Substitutions in a nanobody modelled against a DUF302 domain

The target is a DUF302 domain-containing protein from Gemmatimonadaceae, possibly a single domain of it, with the sequence: MTLPSPYAVPDLLDRLSALVVARELVVFARIEFSHDATAAGLTLSPMAQLVFGHPRGGTPVLAAAPLAGLELPLRALAWTDADANVWLSYVDPAELQDRYALPDSQAAGLQIIHELCLHAVA

The starting binder is a nanobody (VHH) with the sequence: QVQLQESGGGLVQAGGSLRLSCAASGSISSTSIMGWYRQAPGKEREFVAAILYSGEPYYADSVKGRFTISRDNAKNTVYLQMNSLKPEDTAVYYCAVLQIGYISKQYWGQGTQVTVSS

The two are predicted to dock like this:
Amino acid sequence: MTLPSPYAVPDLLDRLSALVVARELVVFARIEFSHDATAAGLTLSPMAQLVFGHPRGGTPVLAAAPLAGLELPLRALAWTDADANVWLSYVDPAELQDRYALPDSQAAGLQIIHELCLHAVA
Amino acid sequence: QVQLQESGGGLVQAGGSLRLSCAASGSISSTSIMGWYRQAPGKEREFVAAILYSGEPYYADSVKGRFTISRDNAKNTVYLQMNSLKPEDTAVYYCAVLQIGYISKQYWGQGTQVTVSS
């Protein structure tokens, strides 16, 4: 899933973080790929990732499908393409469900990322 | 380390107003989110409002239009103006600061009681 963003990468993830907090979810981390690149003397167009979720929803998934921990908690990538367009990308929850054979009840909790990302780019 | 000090709670009649304040000591980054939560007796703590460093506010549906959150970045202080108070707003109100980074950290105040009488 990839959405166009009218916001720059930092502003986009600030908005997503607030929406996560407003849904009473947990922001676990923000990974600053392009800032890290600059600190290493390299160049990368603005790019960062937000890692978020909640143990209440995530723990049953991980207990039943431990390998899903390679792709959970939920993650969204804010990035800039060669034409300076900004995008918000995340793995479709249906794909996670299929890959890890998740029951519908557990997969339903993953759907929140669609709403959160749609609101972050609005 | 971030330490939070709330003030402004109290007893008020329905329809009244209160203004909560919370001063943060220590280092507050530009990726911080300041906010307010509340916990009524016998209920889970719930989100009330949050505000980005930029000043962009976010509200729970139950308080939208009645409460206004603001922050003063120079003073590391967040405010909650609560208008048109209802008995359902009775709770302990907690100030919170979320510092977002490689490992995000949430800091909590001690809480301030707000009581709305009918």

Residues are numbered sequentially along each chain, without an antibody numbering scheme. The site has two adjoining parts. A helical stretch of the target, from D14 to A22, is covered by the binder's CDR1, CDR2 and framework. A target strand, from V27 to E32, pairs with CDR3, which also reaches the target's D36. All structures and effects on binding described here are computed, and none has been tested by experiment. Each variant is made from the running best and compared with it.

1. E56->Y replaces a CDR2 glutamate that forms a salt bridge with R15 on the target helix. Predicted binding is greatly reduced, and the starting design remains the running best. The variant cannot be placed reliably on the target. Tyrosine is bulkier and uncharged, so the loss of a negative partner for the arginine is the likely cause.

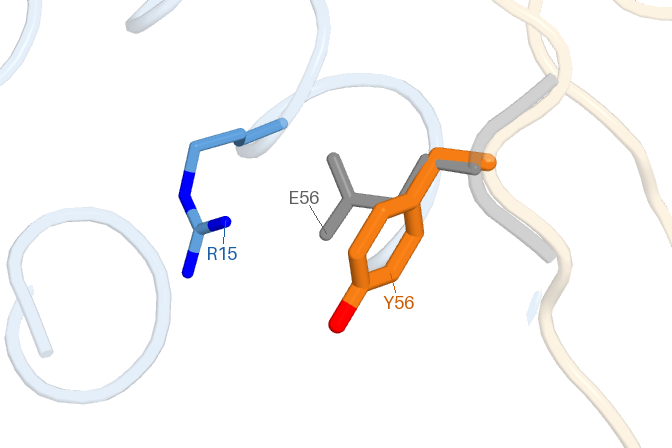
E56->Y beside target R15, with the old side chain in gray, the new one in orange and the target's residue in blue. Each close-up shows one of several predicted models, with close polar atoms joined by dashes; the text counts only contacts that most of the models share.

2. K105->Y changes a CDR3 lysine that has no lasting contact with the target. The modelled interface improves, and this variant becomes the running best. The tyrosine makes no lasting contact either, so the contacts do not explain the gain. An indirect effect on the loop is possible, since the adjacent binder residue S104 pairs with the target strand.

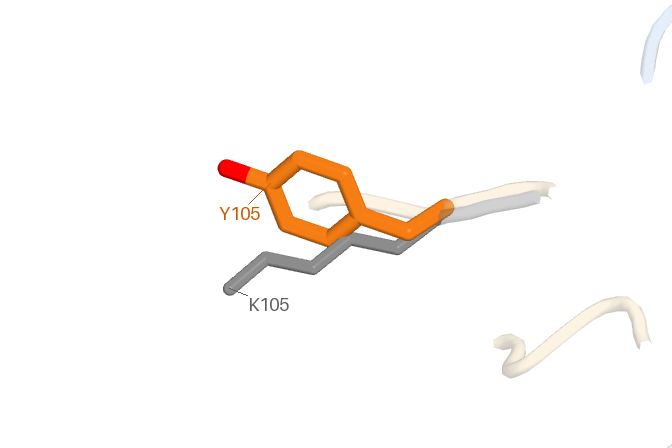
K105->Y, with no target residue close enough to be drawn.

3. Q106->R puts a positive charge at the end of CDR3, where the glutamine does not consistently touch the target. The substitution is expected to reduce affinity and is not kept. No dependable binding mode emerges. With no contact to lose, the cause is unclear, although the longer, charged side chain may disturb the base of the loop.

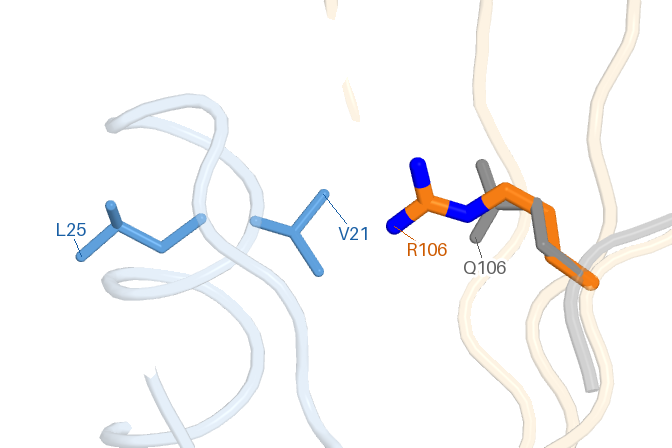
Q106->R, shown with target V21 and L25.

4. I100->L exchanges a CDR3 isoleucine, which rests against target V27 and R30, for its isomer. The modelled interface deteriorates sharply, so I100 stays. The position of the nanobody on the target becomes uncertain. Because size and hydrophobicity hardly change, shape probably matters: isoleucine branches next to the backbone, which favors an extended chain and may suit a loop lying along a strand.

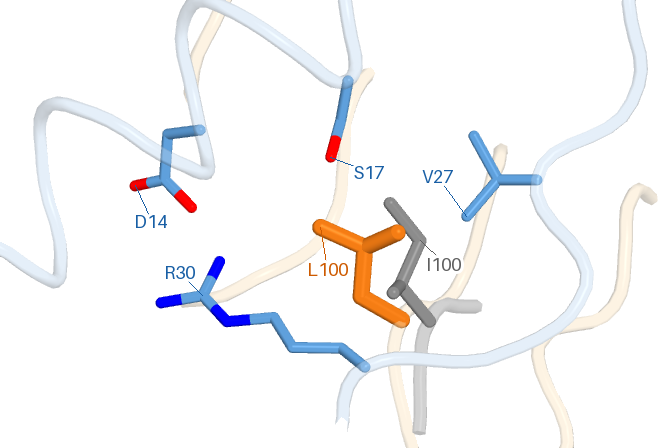
I100->L among target D14, S17, V27 and R30.

5. G101->Y adds a large side chain to a CDR3 glycine whose backbone hydrogen-bonds to the backbone of target R30. Predicted binding is reduced, and the glycine is retained. Y101 has no persistent contact with the target. The backbone bond to R30 passes to binder Y102, while binder S104 gains contact with target V27 and a hydrogen bond to its backbone. The loop appears to rearrange around the added bulk into a less favorable pairing.

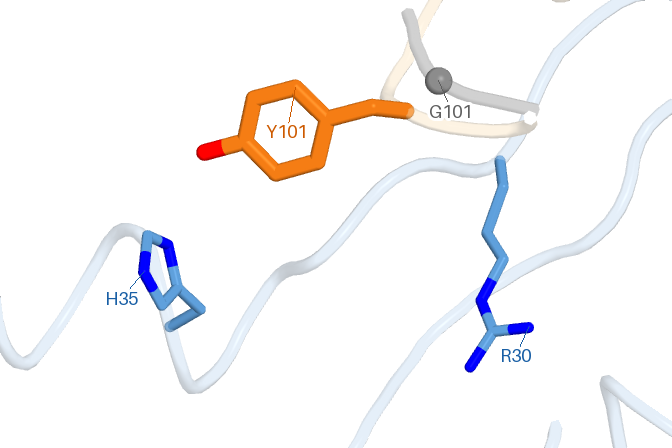
G101->Y near target R30 and H35.

6. S104->A removes the hydroxyl from a CDR3 serine that hydrogen-bonds to the backbone of target F28 through both its own backbone and its side chain. This is expected to reduce affinity, and the running best is unchanged. The alanine keeps the bond between the backbones and lies against target V27 and F28, but the side-chain bond is gone. Nonpolar contact seems a poor replacement for a hydroxyl that satisfies the polar edge of a strand.

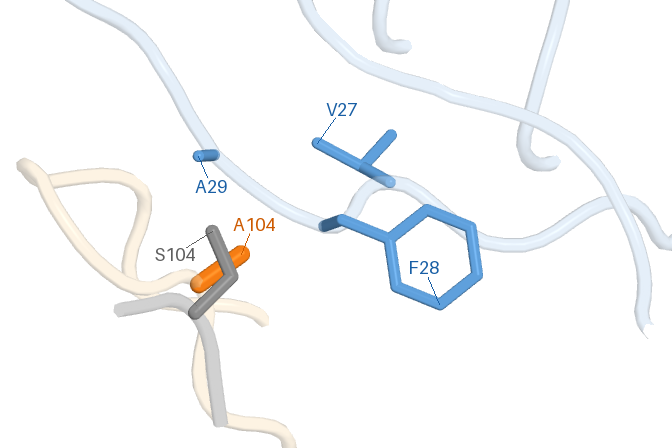
S104->A beside target V27, F28 and A29.

7. Y58->L/S104->K alters both parts of the interface. In CDR2, Y58 covers A18 and L19 of the target helix, and in CDR3, S104 hydrogen-bonds to the backbone of target F28. Predicted binding falls steeply, and neither substitution is kept. The models give no trustworthy arrangement of the complex. Losing the aromatic ring or exchanging a short hydroxyl for a long, charged side chain could be responsible, and this variant cannot separate the two.

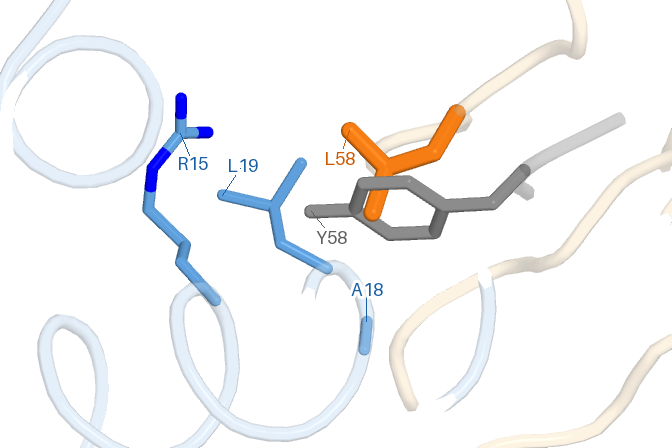
The Y58->L substitution of this variant, with target R15, A18 and L19.

8. Y58->L alone replaces the ring over target A18 and L19, leaving binder S104 in place. The modelled interface again deteriorates severely, and the tyrosine stays. The variant has no well-defined position on the target. This substitution is therefore enough to account for the previous result, and the effect of K104 remains unknown. A broad, flat ring probably covers this nonpolar patch in a way that the shorter leucine cannot.

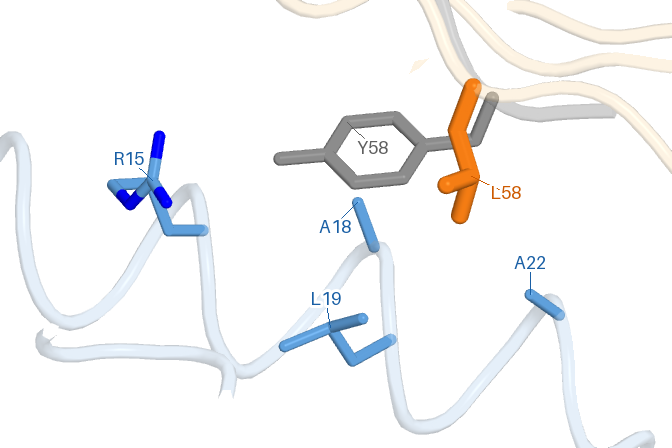
Y58->L facing target R15, A18, L19 and A22.

9. G101->W/S104->T changes the CDR3 residues that pair with the backbones of target R30 and F28, respectively. The combination is expected to reduce affinity and is discarded. W101 lies against target E32 and H35, and the backbone bond to R30 again passes to binder Y102. T104 keeps the bonds to F28, touches target V27 and hydrogen-bonds to its backbone. Binder E44 also gains a salt bridge with target R56, and binder L52 meets target R15. More contacts thus need not mean a better design. The rearrangement resembles that of G101->Y, which suggests a cost of bulk at 101, but neither substitution is isolated here.

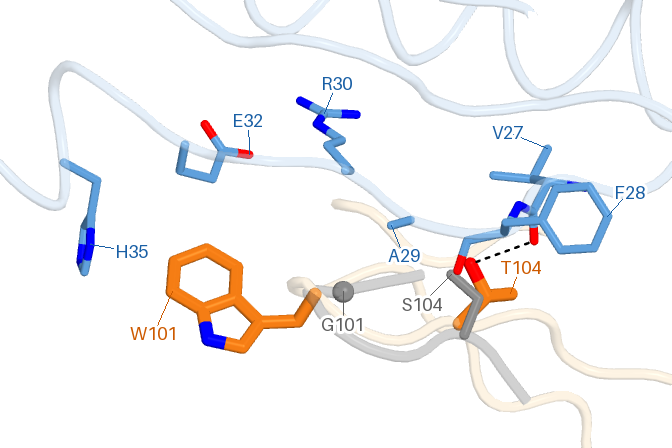
G101->W/S104->T along target V27, F28, A29, R30, E32 and H35.

10. Y102->D replaces a CDR3 tyrosine that lies against target I31 and D36 and hydrogen-bonds to D36 and to the backbone of target E32. Predicted binding is much reduced, so the substitution is dropped. No convincing complex is obtained. Aspartate is probably too short to cover I31, and it brings a negative charge toward an already acidic part of the target.

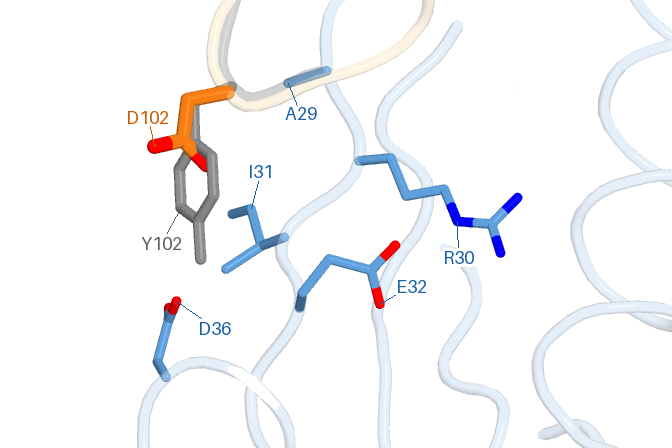
Y102->D with target A29, R30, I31, E32 and D36.

11. Y53->R/G55->Q changes two CDR2 residues, neither of which holds a contact with the target. The pair is expected to enhance affinity and joins K105->Y in the running best. R53 and Q55 also form no regular contacts, leaving the gain unexplained. The shape or surface charge of the loop may be involved, but neither substitution can be credited individually.

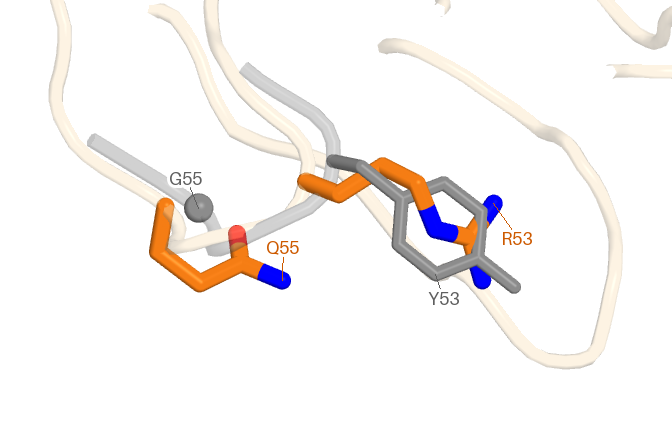
Y53->R/G55->Q, with no target residue near enough to be shown.

12. Q106->R is now made in the design carrying the new CDR2 residues, where the glutamine still lacks a stable target contact. Predicted binding is strongly reduced, and Q106 is retained. As before, the nanobody cannot be positioned with confidence. Arginine is thus disfavored here in both backgrounds, for a reason the contacts do not reveal.

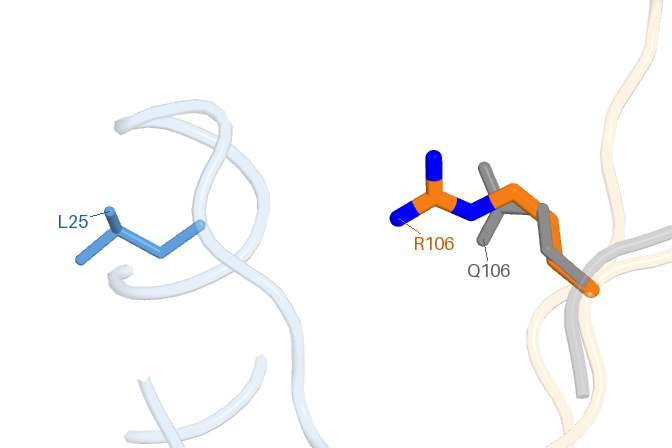
Q106->R near target L25.

13. Y102->I puts a branched aliphatic residue in place of the tyrosine that touches target I31 and hydrogen-bonds to D36 and the E32 backbone. The modelled interface deteriorates, and the running best stands. The isoleucine only grazes target F28, A29 and R30. It has neither the reach nor the polar tip of tyrosine, which probably explains why the original contacts disappear.

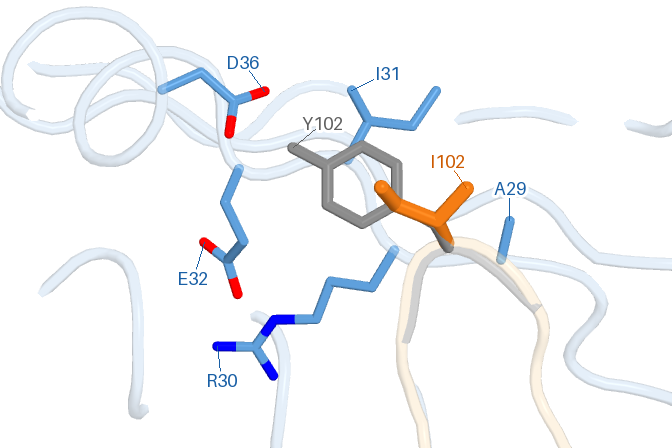
Y102->I with target A29, R30, I31, E32 and D36.

14. Y102->M offers a longer, flexible side chain in place of the same contacts with target I31, E32 and D36. A large reduction in affinity is expected, and the variant is set aside. Methionine likewise makes only marginal contact with target F28, A29 and R30. Length and hydrophobicity appear insufficient without a group that can donate a hydrogen bond.

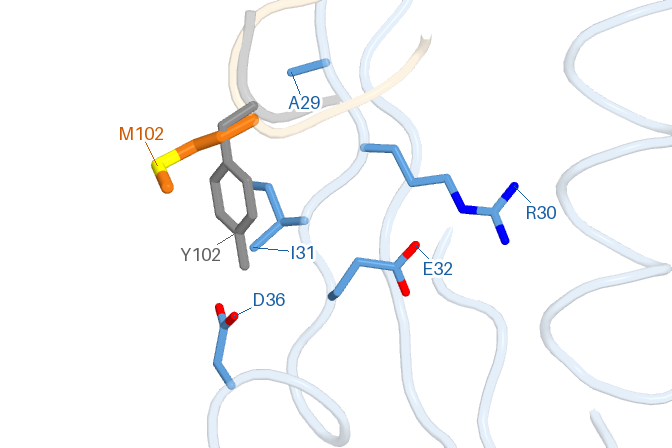
Y102->M with target A29, R30, I31, E32 and D36.

15. L52->I moves the branch point of a CDR2 leucine that sits against D14, R15 and A18 of the target helix. Predicted binding is greatly reduced, and the leucine stays. The models do not settle on a credible complex. This is the reverse of the exchange at binder position 100, and it suggests that each position needs a particular shape as well as a nonpolar surface.

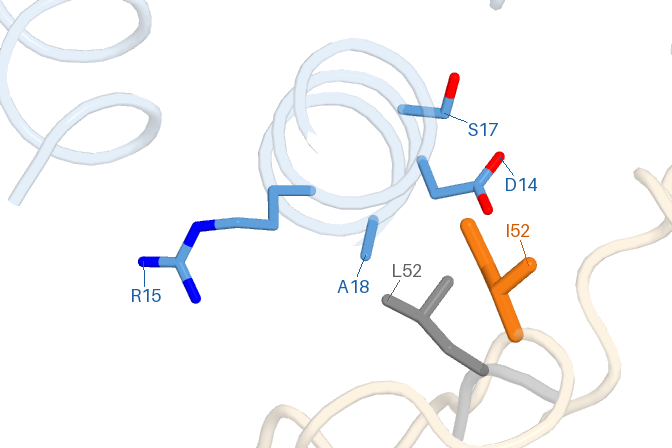
L52->I against target D14, R15, S17 and A18.

16. Y102->F keeps the ring that contacts target I31 and removes only the hydroxyl, from the residue that hydrogen-bonds to D36 and the E32 backbone. The modelled interface deteriorates markedly, so the tyrosine is retained. Phenylalanine merely brushes target F28, A29 and R30, having lost the I31 contact along with the hydrogen bonds. The hydroxyl therefore seems to anchor the whole side chain, consistent with every replacement at this position. The contacts do not show why isoleucine is less costly than the others.

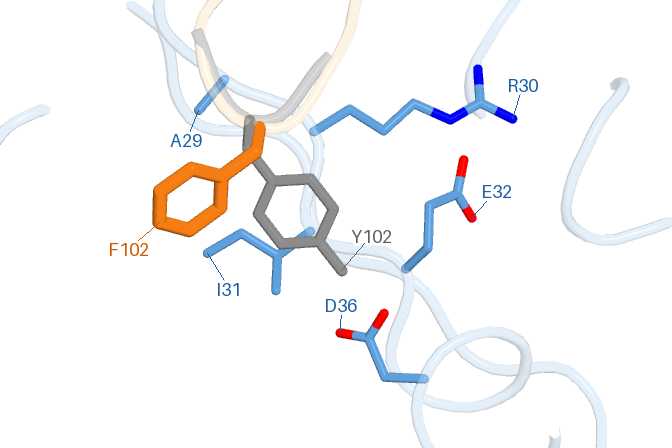
Y102->F with target A29, R30, I31, E32 and D36.

17. I33->T introduces a smaller, polar residue in CDR1, where the isoleucine is in contact with target S17 and A18. The substitution is expected to reduce affinity greatly and is not carried forward. No reliable placement on the target is found. Threonine preserves the branching, so the likely cause is lost nonpolar bulk, perhaps with a hydroxyl left unpaired against the helix.

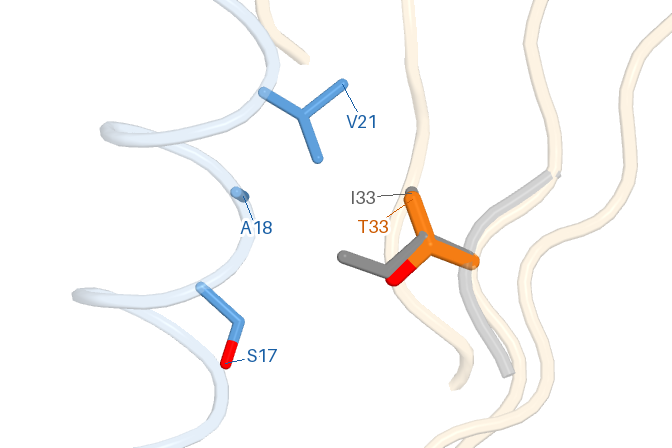
I33->T, with the variant laid onto the earlier design's pose, beside target S17, A18 and V21.

18. L98->S shortens a CDR3 leucine that leans on target V27. Predicted binding is reduced, and L98 stays. The serine makes only a faint contact with target V21, and framework residue F47 of the binder loses its own contact with that valine. The leucine may therefore help seat the nanobody across both the strand and the helix.

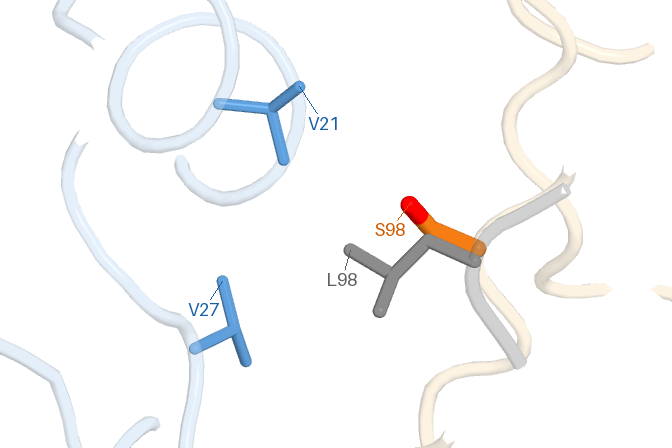
L98->S with target V21 and V27.

19. P57->A replaces a CDR2 proline that has no sustained contact with the target. The modelled interface improves, and the variant becomes the running best. The alanine does not engage the target either, so the contacts offer no direct explanation. Removing the proline's backbone constraint may let its neighbors, E56 and Y58, sit more comfortably on the target helix.

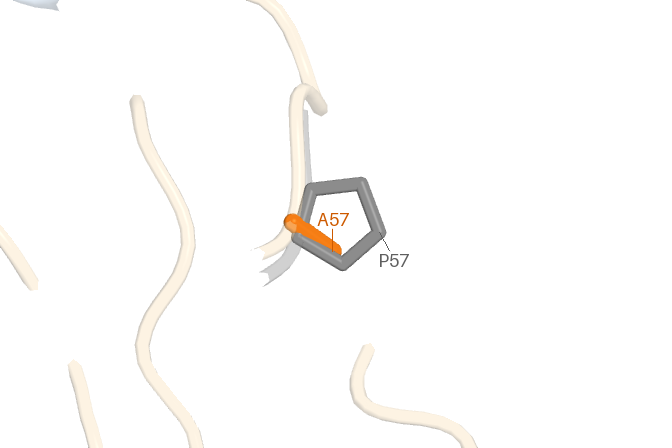
P57->A, with no target residue close enough to appear.

The best design overall carries Y53->R/G55->Q/P57->A/K105->Y and has the sequence: QVQLQESGGGLVQAGGSLRLSCAASGSISSTSIMGWYRQAPGKEREFVAAILRSQEAYYADSVKGRFTISRDNAKNTVYLQMNSLKPEDTAVYYCAVLQIGYISYQYWGQGTQVTVSS

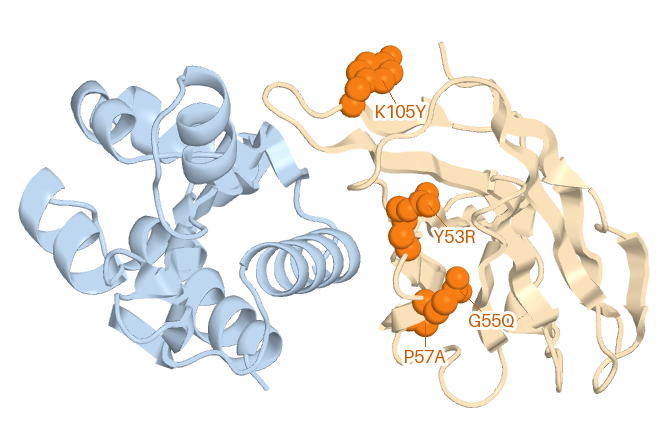
The final complex, with the target in pale blue, the binder in pale orange and the side chains that differ from the start as orange spheres.

Predicted binding is greatly improved over the starting design, although confidence in the modelled interface is only moderate. The same binder residues contact the target as at the start, and all the retained substitutions lie outside that set.

Against the target helix, the predictions favor closely fitted nonpolar side chains on the binder: I33 at S17 and A18, L52 at D14 and A18, and the ring of Y58 over A18 and L19. They also favor the negative charge of E56 opposite R15. Binder F47 covers target V21, A22 and E24, but no substitution tests it.

Along the target strand, the predictions favor L98 and I100 against V27, a glycine at 101 to pair with the R30 backbone, and a small hydroxyl-bearing residue, S104, at the F28 backbone. At binder position 102 they favor tyrosine, whose ring covers I31 while its hydroxyl appears to hold D36.

The changes to avoid, on these predictions, are bulk at binder position 101, arginine at 106, small polar residues at the hydrophobic contacts, and the loss of the charge at 56, the ring at 58 or the hydroxyls at 102 and 104. Even exchanging leucine and isoleucine is costly at 52 and 100. The models favor preserving these contacts and varying the loop positions beside them.